Client: A phenylalanine sits in a loop at this site, near several aspartates and beside helices with nonpolar side chains. The target is an anti-sigma factor antagonist from Actinomycetes, and the binder is an antibody Fv.

Target: MSPLTTTHHATATGPVLRVGGDLDYEHAPALREHVERVVLTPGQCLTVDLSDLQFCDSSGITALLAARRHTQAAGAALVLAHVPANTLRILAIVGLDQVFTIHPGSGTV

Starting heavy chain (HC) and light chain (LC): VH: EVQLVESGGGLVQPGGSLRLSCAASGFTFSSYFMSWVRQAPGKGLEWVSLIRASNGRTYYADSVKGRFTISRDNSKNTLYLQMNSLRAEDTAVYYCARDISDYYPRALDVWGQGTLVTVSS VL: DIQMTQSPSSLSASVGDRVTITCQASQDILIFLNWYQQKPGKAPKLLIYDASNLHTGVPSRFSGSGSGTDFTFTISSLQPEDIATYYCQQGFSTVSTFGQGTKVEIK

Modelled complex:
Amino acid sequence: MSPLTTTHHATATGPVLRVGGDLDYEHAPALREHVERVVLTPGQCLTVDLSDLQFCDSSGITALLAARRHTQAAGAALVLAHVPANTLRILAIVGLDQVFTIHPGSGTV
Amino acid sequence: EVQLVESGGGLVQPGGSLRLSCAASGFTFSSYFMSWVRQAPGKGLEWVSLIRASNGRTYYADSVKGRFTISRDNSKNTLYLQMNSLRAEDTAVYYCARDISDYYPRALDVWGQGTLVTVSS
Amino acid sequence: DIQMTQSPSSLSASVGDRVTITCQASQDILIFLNWYQQKPGKAPKLLIYDASNLHTGVPSRFSGSGSGTDFTFTISSLQPEDIATYYCQQGFSTVSTFGQGTKVEIK
């Protein structure tokens, strides 16, 4: 079983939200709820670390978009880190690989 | 040369059980997401269930959740649907279908011919 | 579940006519909308995936467009062999749903 796991911790440049497991229709609401609890101040960057992500579908992509809108509303930026190759393929299908800021090295796994 | 062939349909009484099989050939079965889709006589298509390629995680339509179980045996290139507690509204042709994508469910590009399940007293 | 509503439920047209079918999703599904053809007595056949991509071997008279909640399927010049029921299907969620179908007949 690959339930969704979400945790975050603070760094000098902003919070890092680690997302693991299945980001699909069933679990997308949990990500949205966690992002709403992340404290962001203007000028910070929320890093979404996807290194433990096991699966992501189109519903998961929509949840990442909602996270981006939330950070923008707070005056902050969002960066995706360690994006798995399969998730990057989904982003590319919808052109969102051009919308998200994605750290180098994504898609290598 | 990709083929899916369903079998195991038949007449069953309400409350009964039936197991459908879908034999796959001409592709690497273990790499593909697989679905069951049904069609009641004279009606439209209804998606029933999906099983992932990698870890075997399963998904169900609300109408069958708790009663039907999808499974696969990759060593036999076979998809299964165990149907328990059958009801008259489960009467349909059941299709086995392959997802076009090997990394998330997307679209069903190969279909079997279907097998008829009739649930009647 | 994401509800898919097709329009119309049936239509009749002449050979050579342009035929348009619409599909509306109950929520934003981006581009993840597929179209299938089902001829009488046969299994469905994938025509278009991800709103606008023709599946291999599908004639170019078939096309699709749309994003978000509103999608359109078009047959540019209806042929006799296009008599079928057409279904949309959202591939957005692991819990997929089909539209109710559109029956296309030749006058």

How do they meet?

Consultant: All structures and binding outcomes here are predictions, with no measured affinities behind them. Numbering is sequential along each chain. HC Phe33, Arg52, Tyr104 and Pro105 surround the target's Phe55, while the HC CDR-H2 arginines face its Asp22, Asp24 and Glu26. LC CDR-L1 covers the target's Ile93 and Val94, and CDR-L3 runs along its Tyr25 and Asp57 to Ser59.

Client: What does LC G91S do in CDR-L3?

Consultant: Predicted binding is essentially unchanged. Serine, like glycine, only grazes the target's Ser58, and HC Arg57 loses its salt bridge to Glu26. The starting design remains the parent sequence.

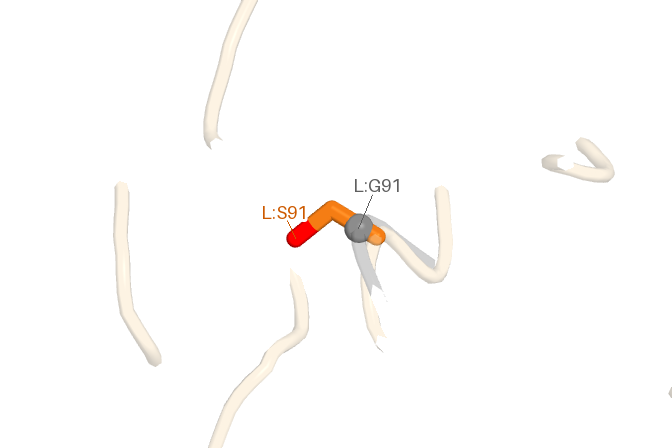
LC G91S, with no target residue near enough to draw; close-ups show old side chains in gray, new ones in orange and target residues in blue. Throughout, dashed lines are the polar contacts of just the one model drawn; the discussion ignores those that don't recur across predictions.

Client: What about HC F33W, R57F and Y103K with LC I31L?

Consultant: This design is far less likely to bind, by the model, and is dropped. The original residues meet the target's Phe55, acidic patch, Asn86 and Arg89, and Val94, respectively. The variant has no reliable placement, so no single mutation can be blamed.

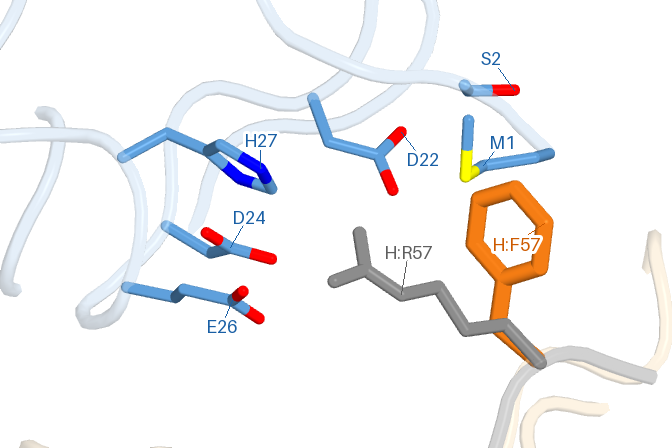
HC R57F, laid onto the earlier design's pose, near the target's Asp22, Asp24 and Glu26.

Client: And LC T94S, in CDR-L3?

Consultant: The modelled interaction gets much stronger, making this the parent sequence. Threonine rests against the target's Phe55 and Asp57, whereas serine hydrogen-bonds to Asp57 through both backbone and side chain. Shedding the methyl group probably lets the loop settle closer. LC Gln27 also gains a hydrogen bond to the target's Tyr25.

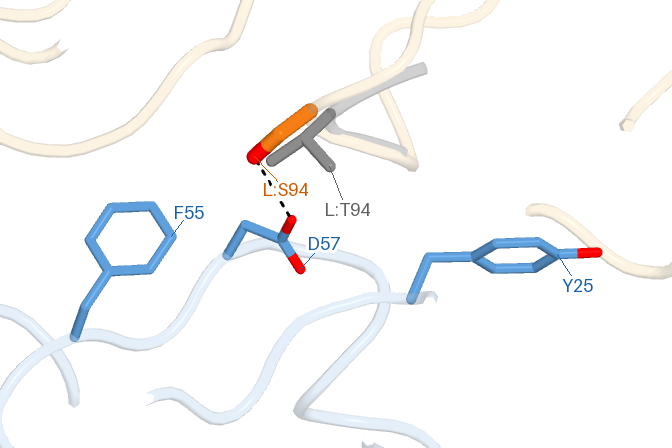
LC T94S beside the target's Tyr25, Phe55 and Asp57.

Client: How does HC R57S, P105V and R106E with LC S94M fare?

Consultant: Predicted binding is far weaker, so the parent sequence stays. The mutations replace side chains that pair with the target's Asp22 and Asp24, touch Phe55 and Ile93, and hydrogen-bond to Asp57. With no dependable model of the complex, their effects cannot be separated.

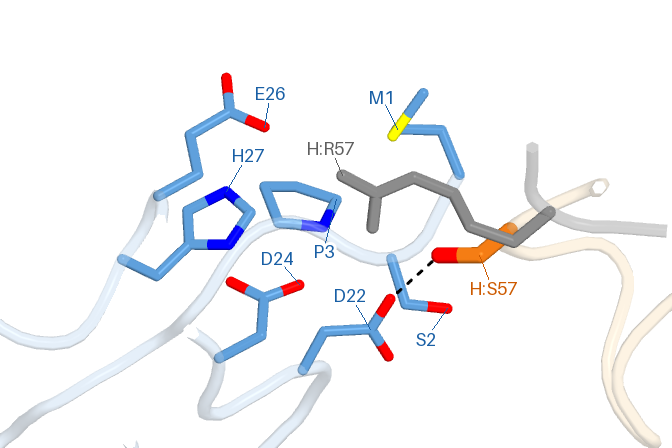
HC R57S near the target's Asp22, Asp24 and Glu26.

Client: What happens with LC F92H in CDR-L3?

Consultant: It is predicted to bind more tightly and is carried forward. Phenylalanine lies against the target's Tyr25, Ser58, Ser59 and Thr62, with a backbone hydrogen bond to Ser59. Histidine gives up Tyr25 and Thr62 but keeps that bond and adds backbone and side-chain bonds to Ser58. A polar ring seems better matched to these serines.

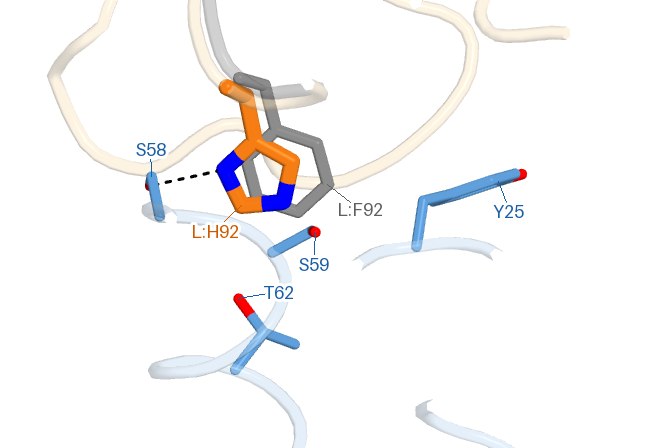
LC F92H with the target's Tyr25, Ser58, Ser59 and Thr62.

Client: And HC Y59R, in CDR-H2?

Consultant: The modelled interaction gets weaker, and the mutation is left behind. Tyrosine's hydrogen bond to the target's Asp24 becomes salt bridges to Asp22 and Asp24, but LC Ser94 loses a hydrogen bond to Asp57. With HC Arg52 and Arg57 nearby, more positive charge may add little while disturbing CDR-L3.

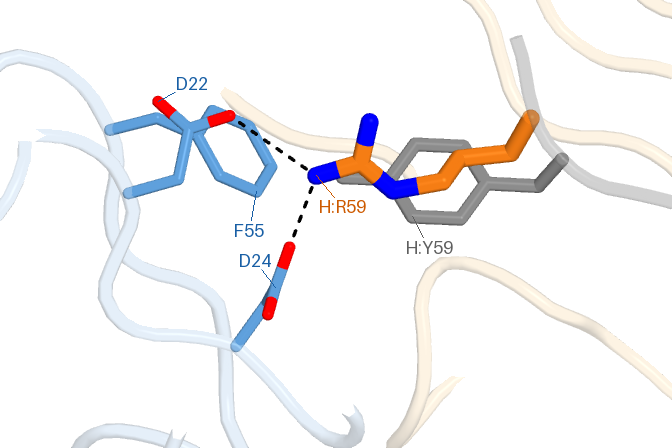
HC Y59R facing the target's Asp22, Asp24 and Phe55.

Client: What does LC S93L do in CDR-L3?

Consultant: Predicted binding weakens sharply, so serine stays. Leucine still touches the target's Tyr25, but LC Ile2 loses contact with that ring and LC Gln27 loses its hydrogen bond to it. The larger side chain may crowd out its neighbours, a cost that new HC contacts elsewhere apparently cannot offset.

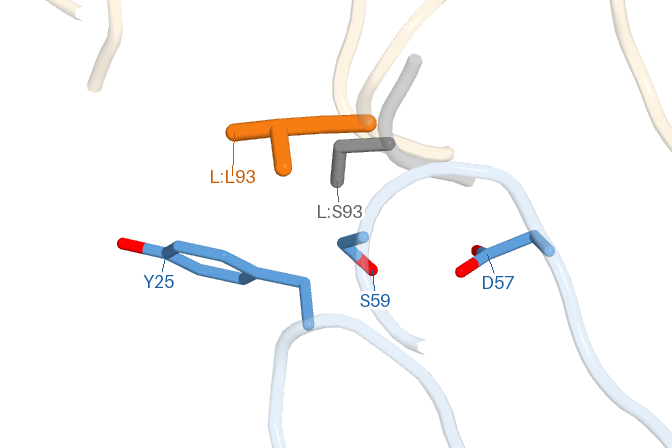
LC S93L near the target's Tyr25, Asp57 and Ser59.

Client: What about HC R57G and Y104L with LC S93Y and S94R?

Consultant: By the model, this design is much less likely to bind, and it is set aside. HC Gly57 forfeits the salt bridges, and HC Leu104 trades the target's Ile93 for Asp57 and Ser58. LC Arg94 pairs with Glu26 instead of bonding to Asp57. LC Tyr93 touches Tyr25 while LC Ile2 and Gln27 let go, echoing S93L, though no mutation is isolated here.

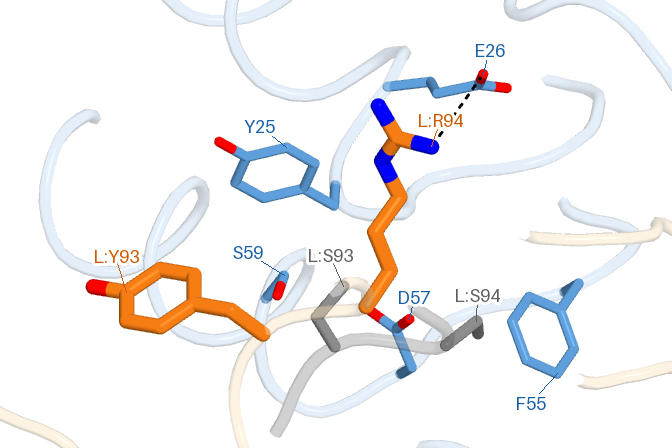
LC S94R and S93Y near the target's Tyr25, Glu26 and Asp57.

Client: And HC R52I, in CDR-H2?

Consultant: Predicted binding holds about level, and the parent sequence stands. Isoleucine loses the salt bridge to the target's Asp22 but still meets Phe55, which HC Arg57 and Tyr59 now touch too. The extra packing may compensate for the lost charge.

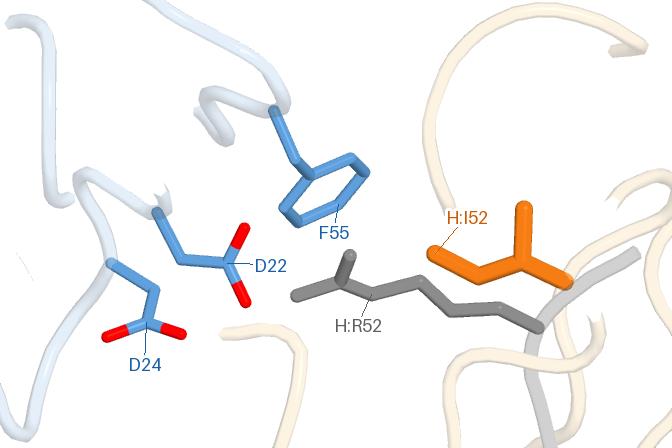
HC R52I beside the target's Asp22, Asp24 and Phe55.

Client: What does LC G91S do in the current parent sequence?

Consultant: Here the modelled interaction gets stronger, and the mutation is kept. Neither residue makes lasting target contact, though HC Tyr103 gains contact with the target's Ile90. Serine might steady CDR-L3 now that LC His92 and Ser94 are present, but the contacts don't establish that.

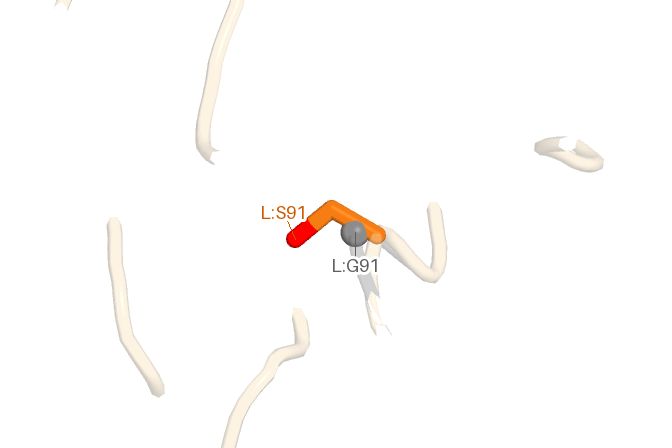
LC G91S, with no target residue within drawing distance.

Client: How about HC D102G, in CDR-H3?

Consultant: It makes no appreciable difference to predicted binding and is not adopted. Aspartate only brushes the target's Arg89, so glycine probably has little to lose, although HC Tyr103 slips off Ile90.

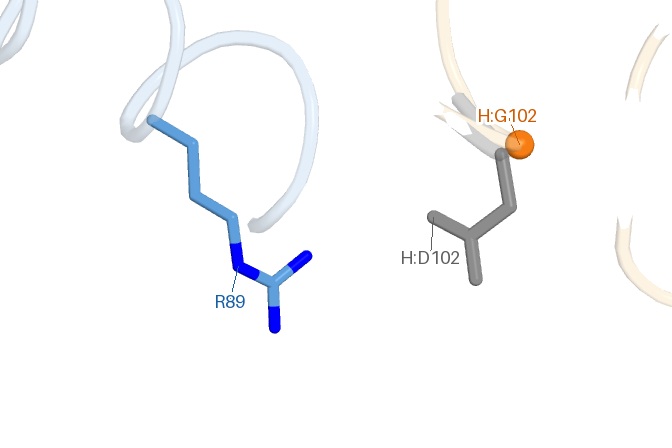
HC D102G near the target's Arg89.

Client: And LC L30S, in CDR-L1?

Consultant: This design is predicted to bind far more weakly, so leucine remains. Leucine rests on the target's Ile61, serine holds no contact, and LC Phe32 loses Ile93 as well. A short polar side chain probably leaves this nonpolar helix surface uncovered.

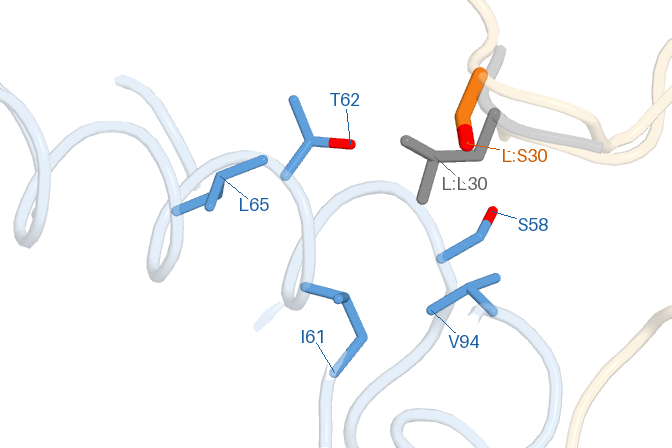
LC L30S facing the target's Ile61, Leu65 and Val94.

Client: What happens with LC F32W in the same loop?

Consultant: Predicted binding is weaker, and the parent sequence is retained. Tryptophan keeps phenylalanine's contacts with the target's Ser58, Ile93 and Val94 and adds a hydrogen bond to Ser58. However, HC Tyr103 loses Ile90, so the larger ring may disturb the surrounding fit.

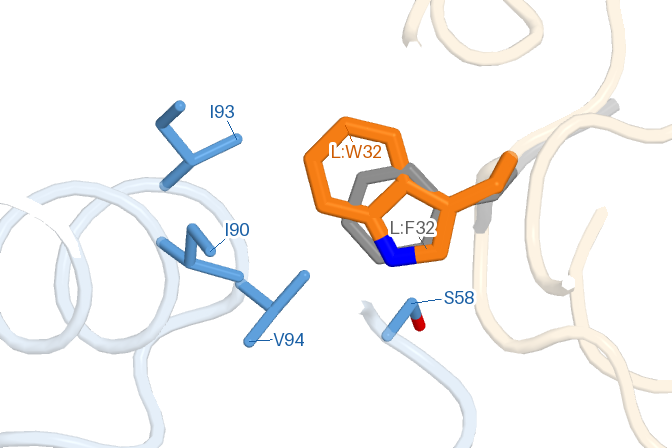
LC F32W among the target's Ser58, Ile90, Ile93 and Val94.

Client: What about LC L30T?

Consultant: The modelled interaction gets much weaker, so this is dropped. Threonine hydrogen-bonds to the target's Ser58 but abandons Ile61, while LC Ile31 picks up Ile93. Together with L30S, this suggests the position needs leucine's nonpolar reach.

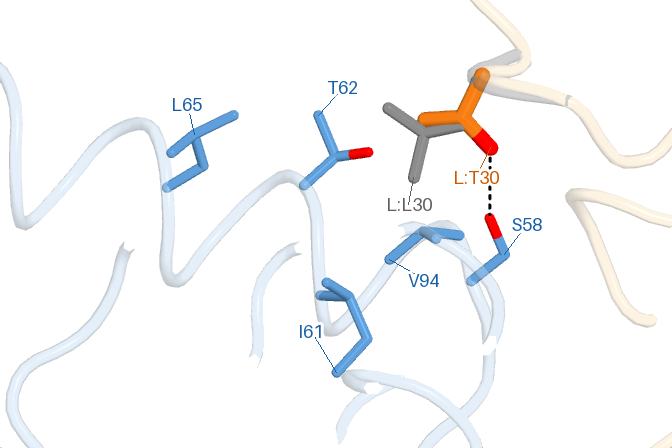
LC L30T near the target's Ser58, Ile61 and Val94.

Client: And LC I31F, next to it?

Consultant: The model makes this design less likely to bind, and isoleucine stays. Phenylalanine keeps the contact with the target's Val94 and adds Ile93, so the contacts don't explain the decline.

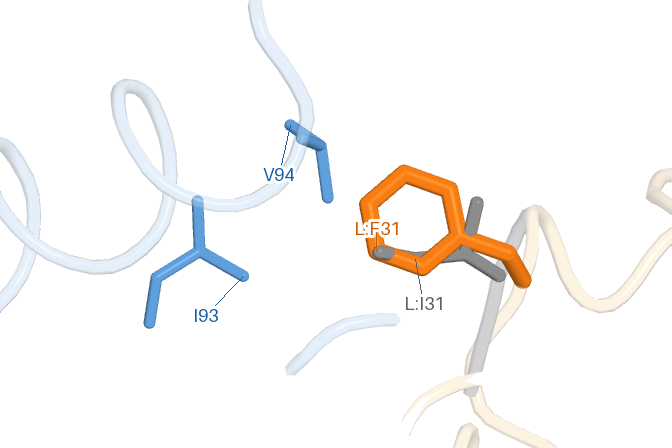
LC I31F beside the target's Ile93 and Val94.

Client: How does HC T58S, I100R and Y104F with LC V95I fare?

Consultant: Predicted binding is stronger, and all four mutations are kept. Only HC position 104, in CDR-H3, has steady target contacts, meeting Ile90 and Ile93 before and after. Losing the hydroxyl could suit that nonpolar surface, but the other mutations may act indirectly, so none can take the credit.

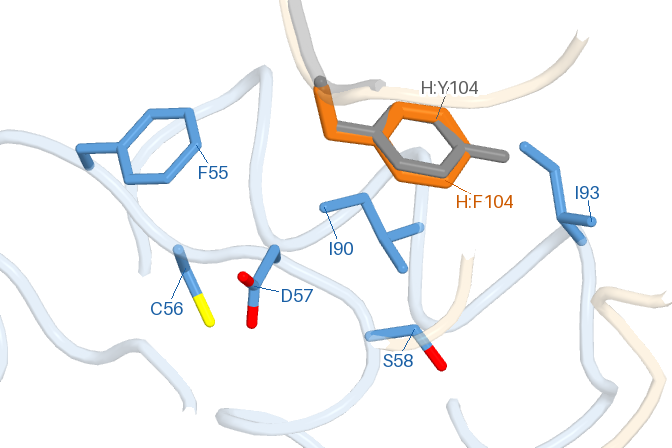
HC Y104F near the target's Phe55, Asp57, Ile90 and Ile93.

Client: Which design is best overall?

Consultant: That one, which is predicted to bind far more tightly than the start and has a confidently modelled interface. It carries HC T58S, I100R and Y104F, and LC G91S, F92H, T94S and V95I.

Its sequence: VH: EVQLVESGGGLVQPGGSLRLSCAASGFTFSSYFMSWVRQAPGKGLEWVSLIRASNGRSYYADSVKGRFTISRDNSKNTLYLQMNSLRAEDTAVYYCARDRSDYFPRALDVWGQGTLVTVSS VL: DIQMTQSPSSLSASVGDRVTITCQASQDILIFLNWYQQKPGKAPKLLIYDASNLHTGVPSRFSGSGSGTDFTFTISSLQPEDIATYYCQQSHSSISTFGQGTKVEIK

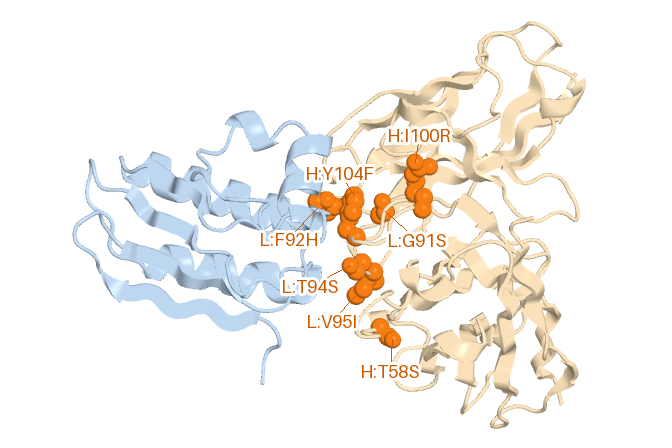
The whole final complex, with the target in pale blue, the binder in pale orange and side chains that differ from the start as orange spheres.

Client: So what does this target want from a binder?

Consultant: The predictions favor close hydrogen bonding to the target's Asp57, Ser58 and Ser59, supplied by serine at LC 94 and histidine at LC 92, with serine at LC 91 helping in that context. A small residue at LC 93 seems to leave room for LC Ile2 and Gln27 around the target's Tyr25.

On the helices, they favor nonpolar cover: LC Leu30 on the target's Ile61, LC Ile31 and Phe32 around Val94, and HC Tyr103 and Phe104 around Ile90. The best design also keeps HC Phe33 and Pro105 against the target's Phe55, and HC Arg57 and Tyr59 on its aspartates, though the charges of HC Arg52 and Asp102 appear dispensable.

They argue against short polar residues at LC 30, bulkier ones at LC 31, 32 or 93, and arginine at HC 59. An added hydrogen bond or salt bridge is not predicted to help when it costs the fit already in place.